# Editing a minibinder against an Acidobacteriaceae CopC domain-containing protein

Target, a CopC domain-containing protein from Acidobacteriaceae: MFRLRTVALISLASVFSIPAFAHSKPKIMEPAANSTVEAPTELSVIFSEALDPKFSSLALTDEKGTVLSKAKTIADPANHMHLSLPLPKLAPGTYYVHWVSAAVDGHRMDGDYSFKVK

Starting binder: QNESEFKLSEEEKERYRRLFERQFQDSLKRQPGLSPKERAKKRAGYGQAFLHFVAIIEEERRQ

Predicted structure:
């Protein structure tokens, strides 16, 4: 009984390897996702693939969904994977970063993450 | 220079607004089952993406 079960689990795991695709998604986020930090003056996000700056952007909202970001997203001319966004003064609370990415190969993605300000 | 020469016309803005609306709808298809609150947040993000795009294009025309 025990020998058959062990062999089957090992064989099944090796047969069903799923390839991971690295689309243009956040890799390095400052503030980091799910962190608690002193109020930042900007968002800085390094993506996994080079971006089309016209179609790639960051926005910040509070918990109610109110858009707080007034400045435009800055695409770093020295690093095409890097977006930044200047921020207004933030009170303590939870904030959501919304990102939209267009990779130069045409793939479009979006998502969100949060951080807290102490 | 005439400021209106660098601005997108309302017709141009409407064409791009429809483009970003399509991108928003495509994103909803990739993430089925979002709550109304989550969908509203995603829509706000795409609204900002549209405004960002318009700002970039108008600045490029100015230069």
């Amino acid at each position: 009984m025990f020998r058959l079960r062990t062999v089957a689990l090992i064989s099944l795991a090796s047969v069903f390897s799923i390839p991971a695709f690295a689309h243009s998604k956040p890799k390095i986020m400052e503030p980091a996702a799910n962190s608690t930090v002193e109020a930042p003056t900007e968002l800085s996000v390094i993506f996994s693939e080079a971006l089309d700056p016209k179609f790639s952007s960051l926005a910040l909202t509070d918990e109610k969904g109110t858009v707080l970001s007034k400045a435009k997203t800055i695409a770093d001319p020295a690093n095409h994977m890097h977006l930044s966004l200047p921020l207004p003064k933030l009170a303590p609370g939870t904030y959501y970063v919304h990102w939209v990415s267009a990779a130069v190969d045409g793939h479009r993605m979006d998502g969100d993450y949060s951080f807290k300000v102490k | 220079q005439n400021e209106s020469e660098f601005k997108l016309s309302e017709e141009e803005k409407e064409r791009y607004r429809r483009l970003f609306e399509r991108q928003f709808q495509d994103s909803l298809k990739r993430q089925p089952g979002l709550s109304p609150k989550e969908r509203a947040k995603k829509r706000a993000g795409y609204g900002q993406a549209f405004l960002h795009f318009v700002a970039i294009i108008e600045e490029e025309r100015r230069q």

Every structure and every effect on binding described here was computed, and none was measured.

## The target's Phe55 and Glu63 loops

The first mutant changed phenylalanine 20 to isoleucine in the binder's second helix, where the ring had rested against the target's Phe55. It was predicted to be a far looser binder than the reference, meaning the best design so far, at this point the starting one. No reliable pose emerged. A smaller, branched side chain probably could not replace the broad contact between aromatic rings.

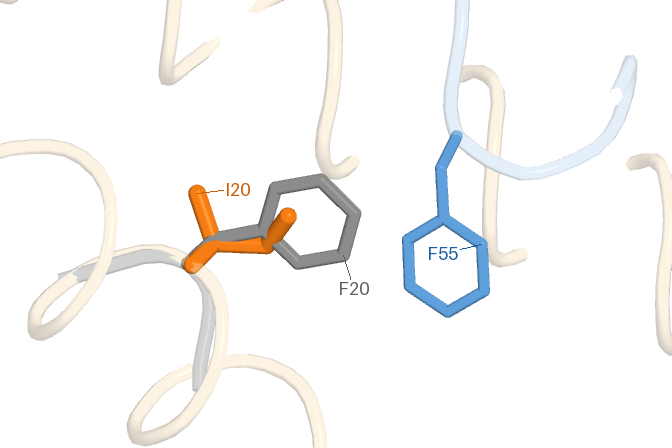
Phenylalanine 20 to isoleucine, laid onto the reference pose beside the target's Phe55, with the old side chain gray, the new one orange and target residues blue. Throughout, dashed lines are the polar contacts of just the one model drawn; the text counts only contacts that most of the models share.

Next came lysine 37 to histidine in the third helix, where the lysine only grazed the target's Glu63. With this edit in place, predicted binding stayed about level. The histidine brushed the target's Glu63 and Tyr96, apparently trading one marginal contact for another, and was not kept.

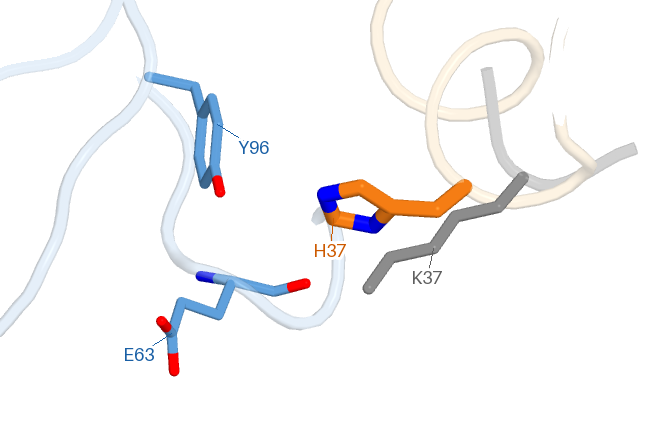
Lysine 37 to histidine, near the target's Glu63 and Tyr96.

## The target strand carrying Arg108 and Asp110

Tyrosine 46 to arginine replaced a third-helix residue that lay against the target's Val100 and Asp110 and hydrogen-bonded to the latter. In the modelled complex, this mutant bound far less favorably than the reference and had no trustworthy placement. Arginine can pair with aspartate, but likely made a poor substitute for a ring that also covered nonpolar valine.

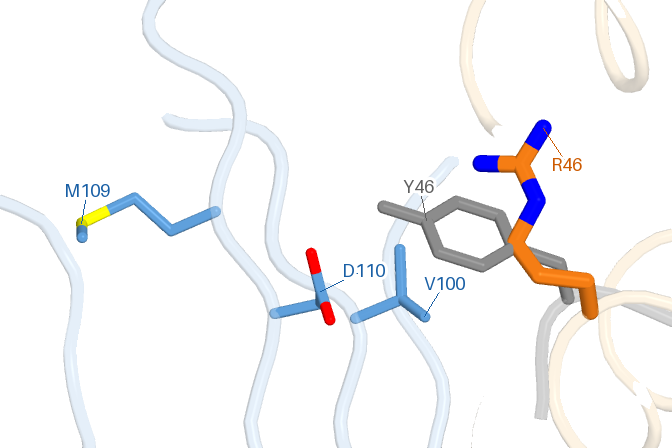
Tyrosine 46 to arginine, laid onto the reference pose with the target's Val100, Met109 and Asp110.

Glutamine 23 to threonine altered a second-helix residue that leaned on the target's Arg108. Put simply, the binder was predicted to stick much less tightly. Its position became uncertain, perhaps because threonine is too short to reach that arginine and is less comfortable in a helix.

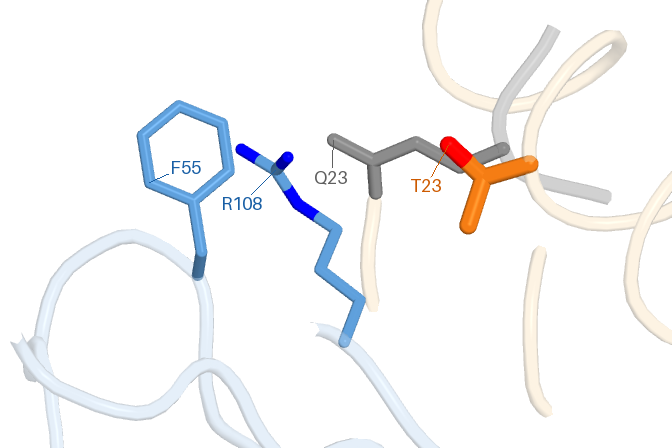
Glutamine 23 to threonine, with the target's Phe55 and Arg108.

Farther along that helix, arginine 30 to tryptophan replaced a residue that formed a salt bridge with the target's Asp110. With this edit, the complex was expected to be far less stable. There was no dependable pose to inspect, but a bulky neutral ring cannot supply the charge that the aspartate presumably favored.

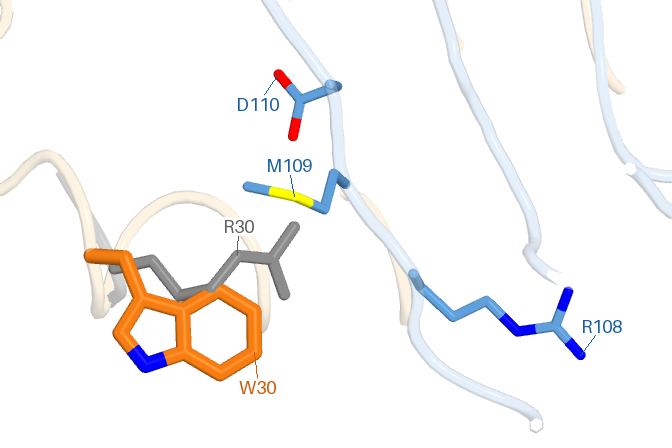
Arginine 30 to tryptophan, laid onto the reference pose by the target's Arg108, Met109 and Asp110.

## The end of the binder's third helix

Glutamate 60 to glutamine was evaluated at a position that made a salt bridge with the target's Lys54. The result was a far looser predicted binder than the reference, with no settled pose. Since glutamine has nearly the same shape, the missing negative charge was the likeliest cause.

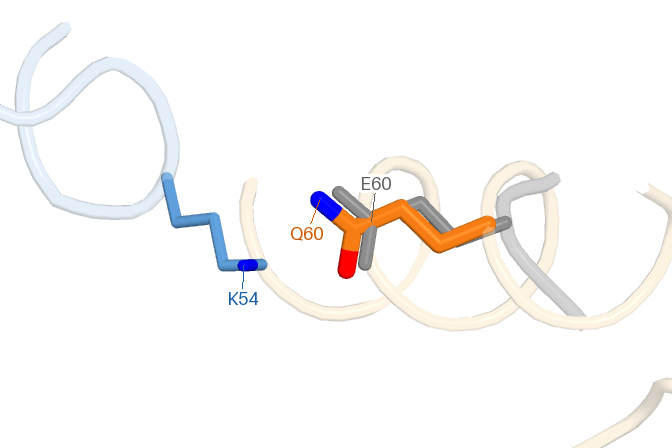
Glutamate 60 to glutamine, laid onto the reference pose next to the target's Lys54.

Next door, glutamate 59 to lysine reversed the charge of a residue that had only faint contact with the target's Lys72. Predicted binding fell steeply, and the binder could not be placed with confidence. So light a contact did not explain this, though repulsion from the target's Lys72 and Lys54 may have contributed.

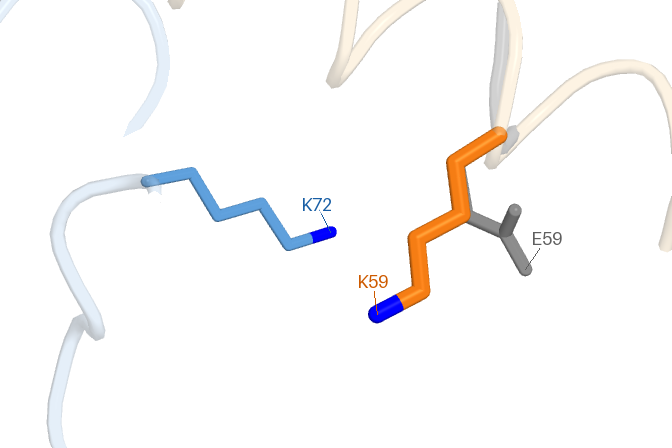
Glutamate 59 to lysine, laid onto the reference pose near the target's Lys72.

## The binder's second helix and the loop after it

Glutamine 31 to histidine changed a loop residue that just reached the target's Asp110. In the computed complex, this mutant bound more favorably and became the reference. The histidine packed against that aspartate and hydrogen-bonded to its side chain and backbone, plausibly anchoring the loop.

Elsewhere, the binder's Lys41 gained packing and a backbone hydrogen bond at the target's Glu63, and the binder's Lys42 gained a salt bridge to the target's Asp112. The binder's Ala49 lost its packing on the target's Val100.

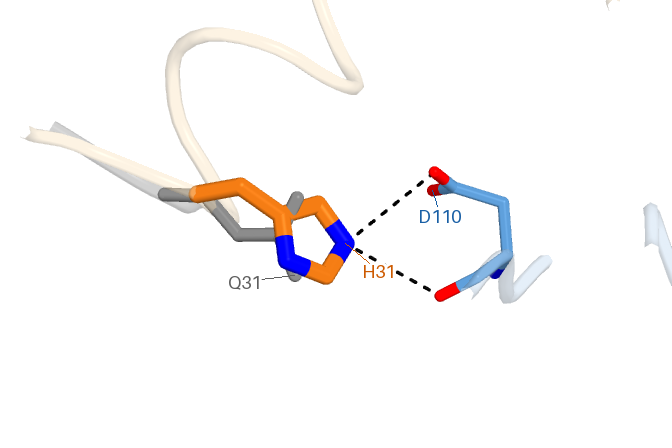
Glutamine 31 to histidine, beside the target's Asp110.

In this reference the binder's Gln23 only skimmed the target's Phe55 and Arg108, and the next edit was glutamine 23 to methionine. In short, the binder was predicted to stick about as before. Methionine lay against the target's Arg108, suggesting that a long, unbranched side chain fitted where threonine had not. Glutamine stayed.

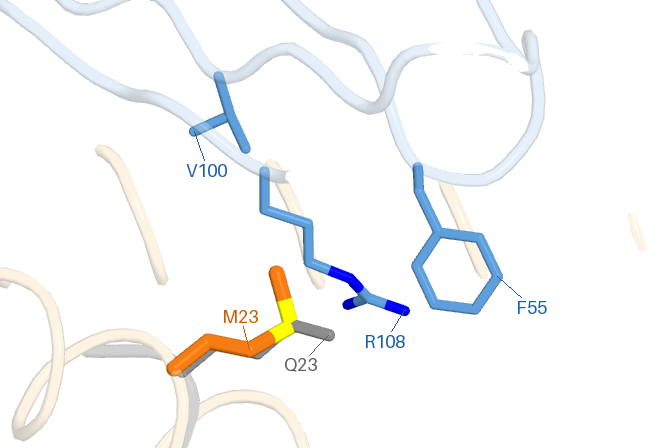
Glutamine 23 to methionine, among the target's Phe55, Val100 and Arg108.

## The face of the binder's third helix

Histidine 52 to phenylalanine replaced a ring that hydrogen-bonded to the target backbone at Pro53 and Ser56 and sat against the target's Ser57 and Thr73. The complex was expected to be much less stable, and no convincing pose was found. Phenylalanine has no ring nitrogens, so it probably left those backbone groups without a partner.

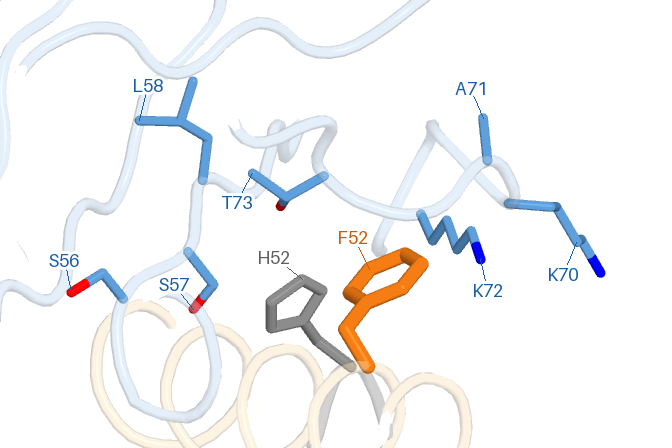
Histidine 52 to phenylalanine, laid onto the reference pose with the target's Ser56 to Leu58 and Lys70 to Thr73.

The next mutant combined lysine 42 to histidine with phenylalanine 53 to tryptophan. The lysine had formed salt bridges with the target's Asp110 and Asp112, while the phenylalanine packed on the target's Lys54 and Phe55. Together they gave a far looser predicted binder than the reference.

The histidine hydrogen-bonded to both aspartates and to the target's His98, which it also lay against. The tryptophan kept the old partners, but the binder's Leu19 came off the target's Phe55. Lost charge pairing or crowding by the larger ring could have been responsible, and neither edit was tried alone.

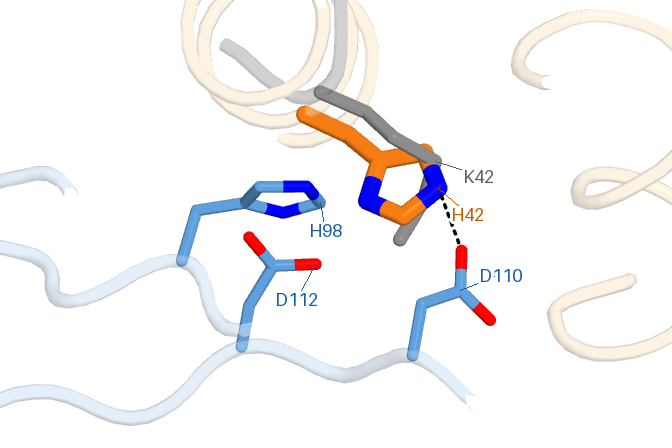
Lysine 42 to histidine, with the target's His98, Asp110 and Asp112.

Lysine 41 to phenylalanine changed a residue that packed on the target's Glu63 and Tyr96 and hydrogen-bonded to the Glu63 backbone. With it in place, predicted binding rose, making this the reference. The ring settled against the target's Gly65 and Tyr96, a flat patch that likely suited it.

Farther down the helix, the binder's Leu51 and Ile56 picked up the target's Ala71 and Lys72, respectively, and the binder's His52 hydrogen-bonded to the target backbone at Thr73. A small shift of the helix may therefore have helped too.

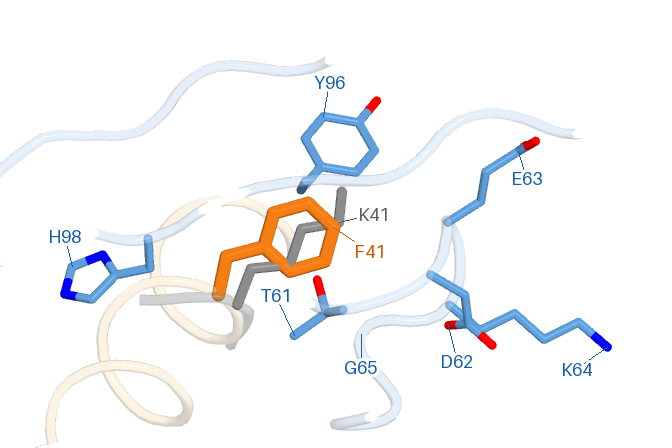
Lysine 41 to phenylalanine, by the target's Thr61 to Gly65, Tyr96 and His98.

## Across both contacting helices

Glutamine 23 to methionine was then tried on this reference, where the glutamine rested on the target's Arg108. In the model, the mutant bound less favorably and was dropped. Methionine packed on the target's Phe55 and Arg108, and the binder's Phe41 gained the target's Glu63, but the recent contacts with the target's Ala71, Lys72 and Thr73 backbone disappeared. Those had not been there to lose in the earlier methionine mutant, which might explain the difference.

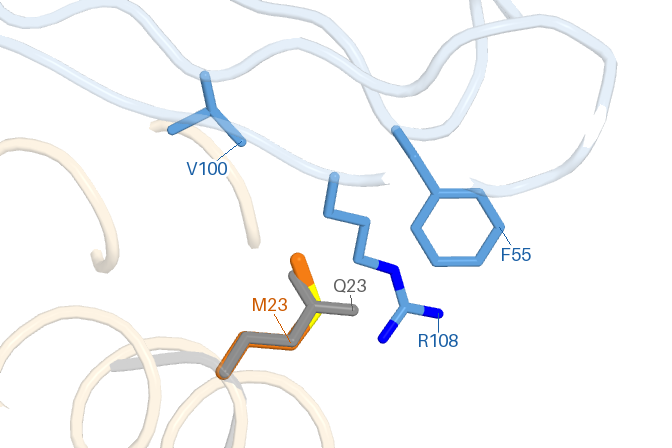
Glutamine 23 to methionine in the Phe41 design, with the target's Phe55, Val100 and Arg108.

Glutamine 23 to aspartate was paired with glycine 45 to serine. The glutamine had packed on the target's Arg108, and the third-helix glycine had scarcely met the target's His98. The pair made the binder stick less tightly in the prediction.

Despite its complementary charge, the short aspartate only grazed the target's Arg108. The serine hydrogen-bonded to the target's His98 and the binder's Ala49 regained the target's Val100, but the same recent contacts along the target's Ala71 to Thr73 were lost. Either edit could have shifted the binder.

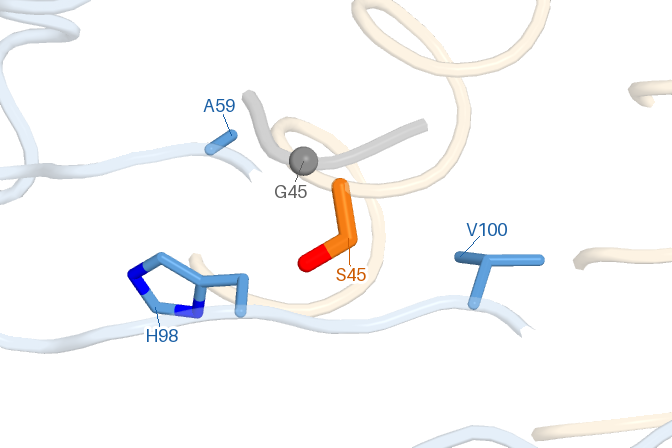
Glycine 45 to serine, near the target's Ala59, His98 and Val100.

Glutamate 38 to lysine came together with phenylalanine 41 to arginine, both in the third helix. The glutamate had no steady target contact, and the phenylalanine lay on the target's Gly65 and Tyr96. With both edits, the complex was expected to be more stable, and this became the reference.

The arginine kept that packing, added packing and a backbone hydrogen bond at the target's Glu63, and formed a salt bridge with the target's Asp112. The new lysine just reached that aspartate, while the binder's Lys37 now packed and paired with the target's Glu63. Extra positive charge facing these acids plausibly outweighed losing the recent contacts along the target's Ala71 to Thr73, though neither edit could be credited alone.

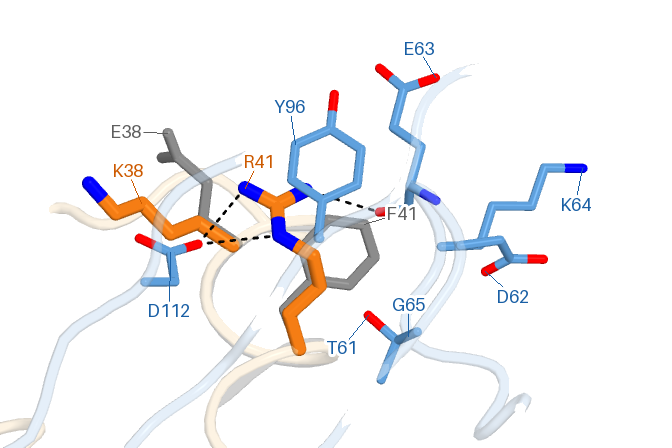
Phenylalanine 41 to arginine and glutamate 38 to lysine, with the target's Thr61 to Gly65, Tyr96 and Asp112.

Isoleucine 56 to alanine shortened a third-helix residue that rested on the target's Lys54. The resulting binder was predicted to be about as tight as the reference. Alanine still touched that lysine, so the extra bulk seemed dispensable, but the isoleucine was retained.

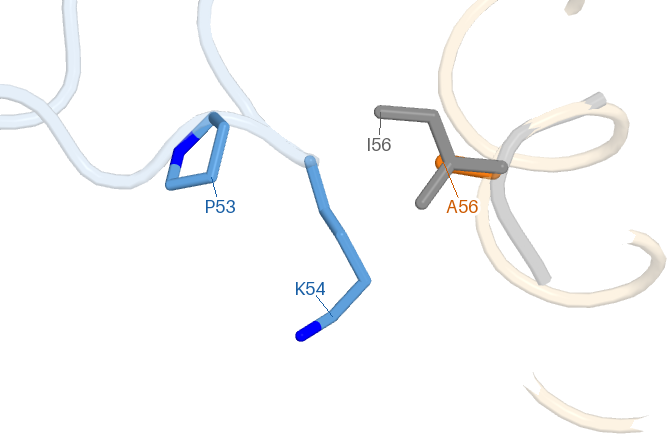
Isoleucine 56 to alanine, beside the target's Pro53 and Lys54.

## What this target wants

The best design carried glutamine 31 to histidine, glutamate 38 to lysine and lysine 41 to arginine. It had a confidently modelled interface and was predicted to bind far better than the starting design.

Its sequence: QNESEFKLSEEEKERYRRLFERQFQDSLKRHPGLSPKKRARKRAGYGQAFLHFVAIIEEERRQ

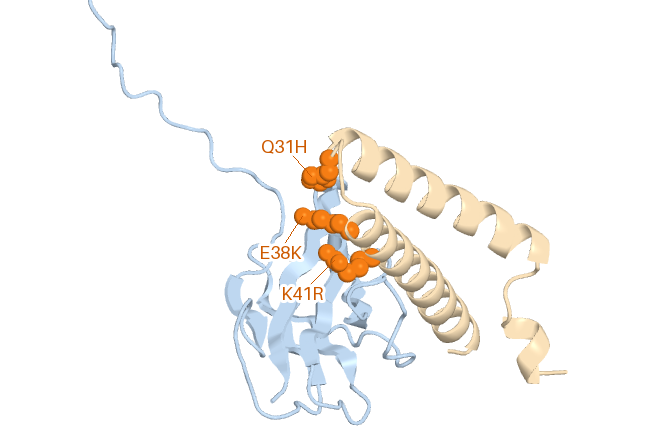
The whole final complex, with the target pale blue, the binder pale orange and side chains that differ from the start as orange spheres.

The predictions favored positive charge facing the target's Glu63, Asp110 and Asp112, supplied by the binder's Arg30, Lys37, Arg41 and Lys42, with Lys38 nearby. Binder position 41 did well with a flat group over the target's Gly65 and Tyr96, whether aromatic or guanidinium. The binder's His31 helped when introduced, although its hydrogen bonds were not evident in the final complex. Opposite the target's Lys54 and Lys72, the predictions favored glutamates at binder positions 60 and 59.

They also favored aromatic rings at binder positions 20 and 53 against the target's Phe55, tyrosine at 46 over the target's Val100 and Asp110, and histidine at 52 to hydrogen-bond with the target backbone. Binder position 23 was best left as glutamine, while 56 tolerated a small side chain. The edits to avoid, by these predictions, were those that removed charge pairs, replaced the rings at binder positions 20 or 46, made 52 nonpolar or shortened 23.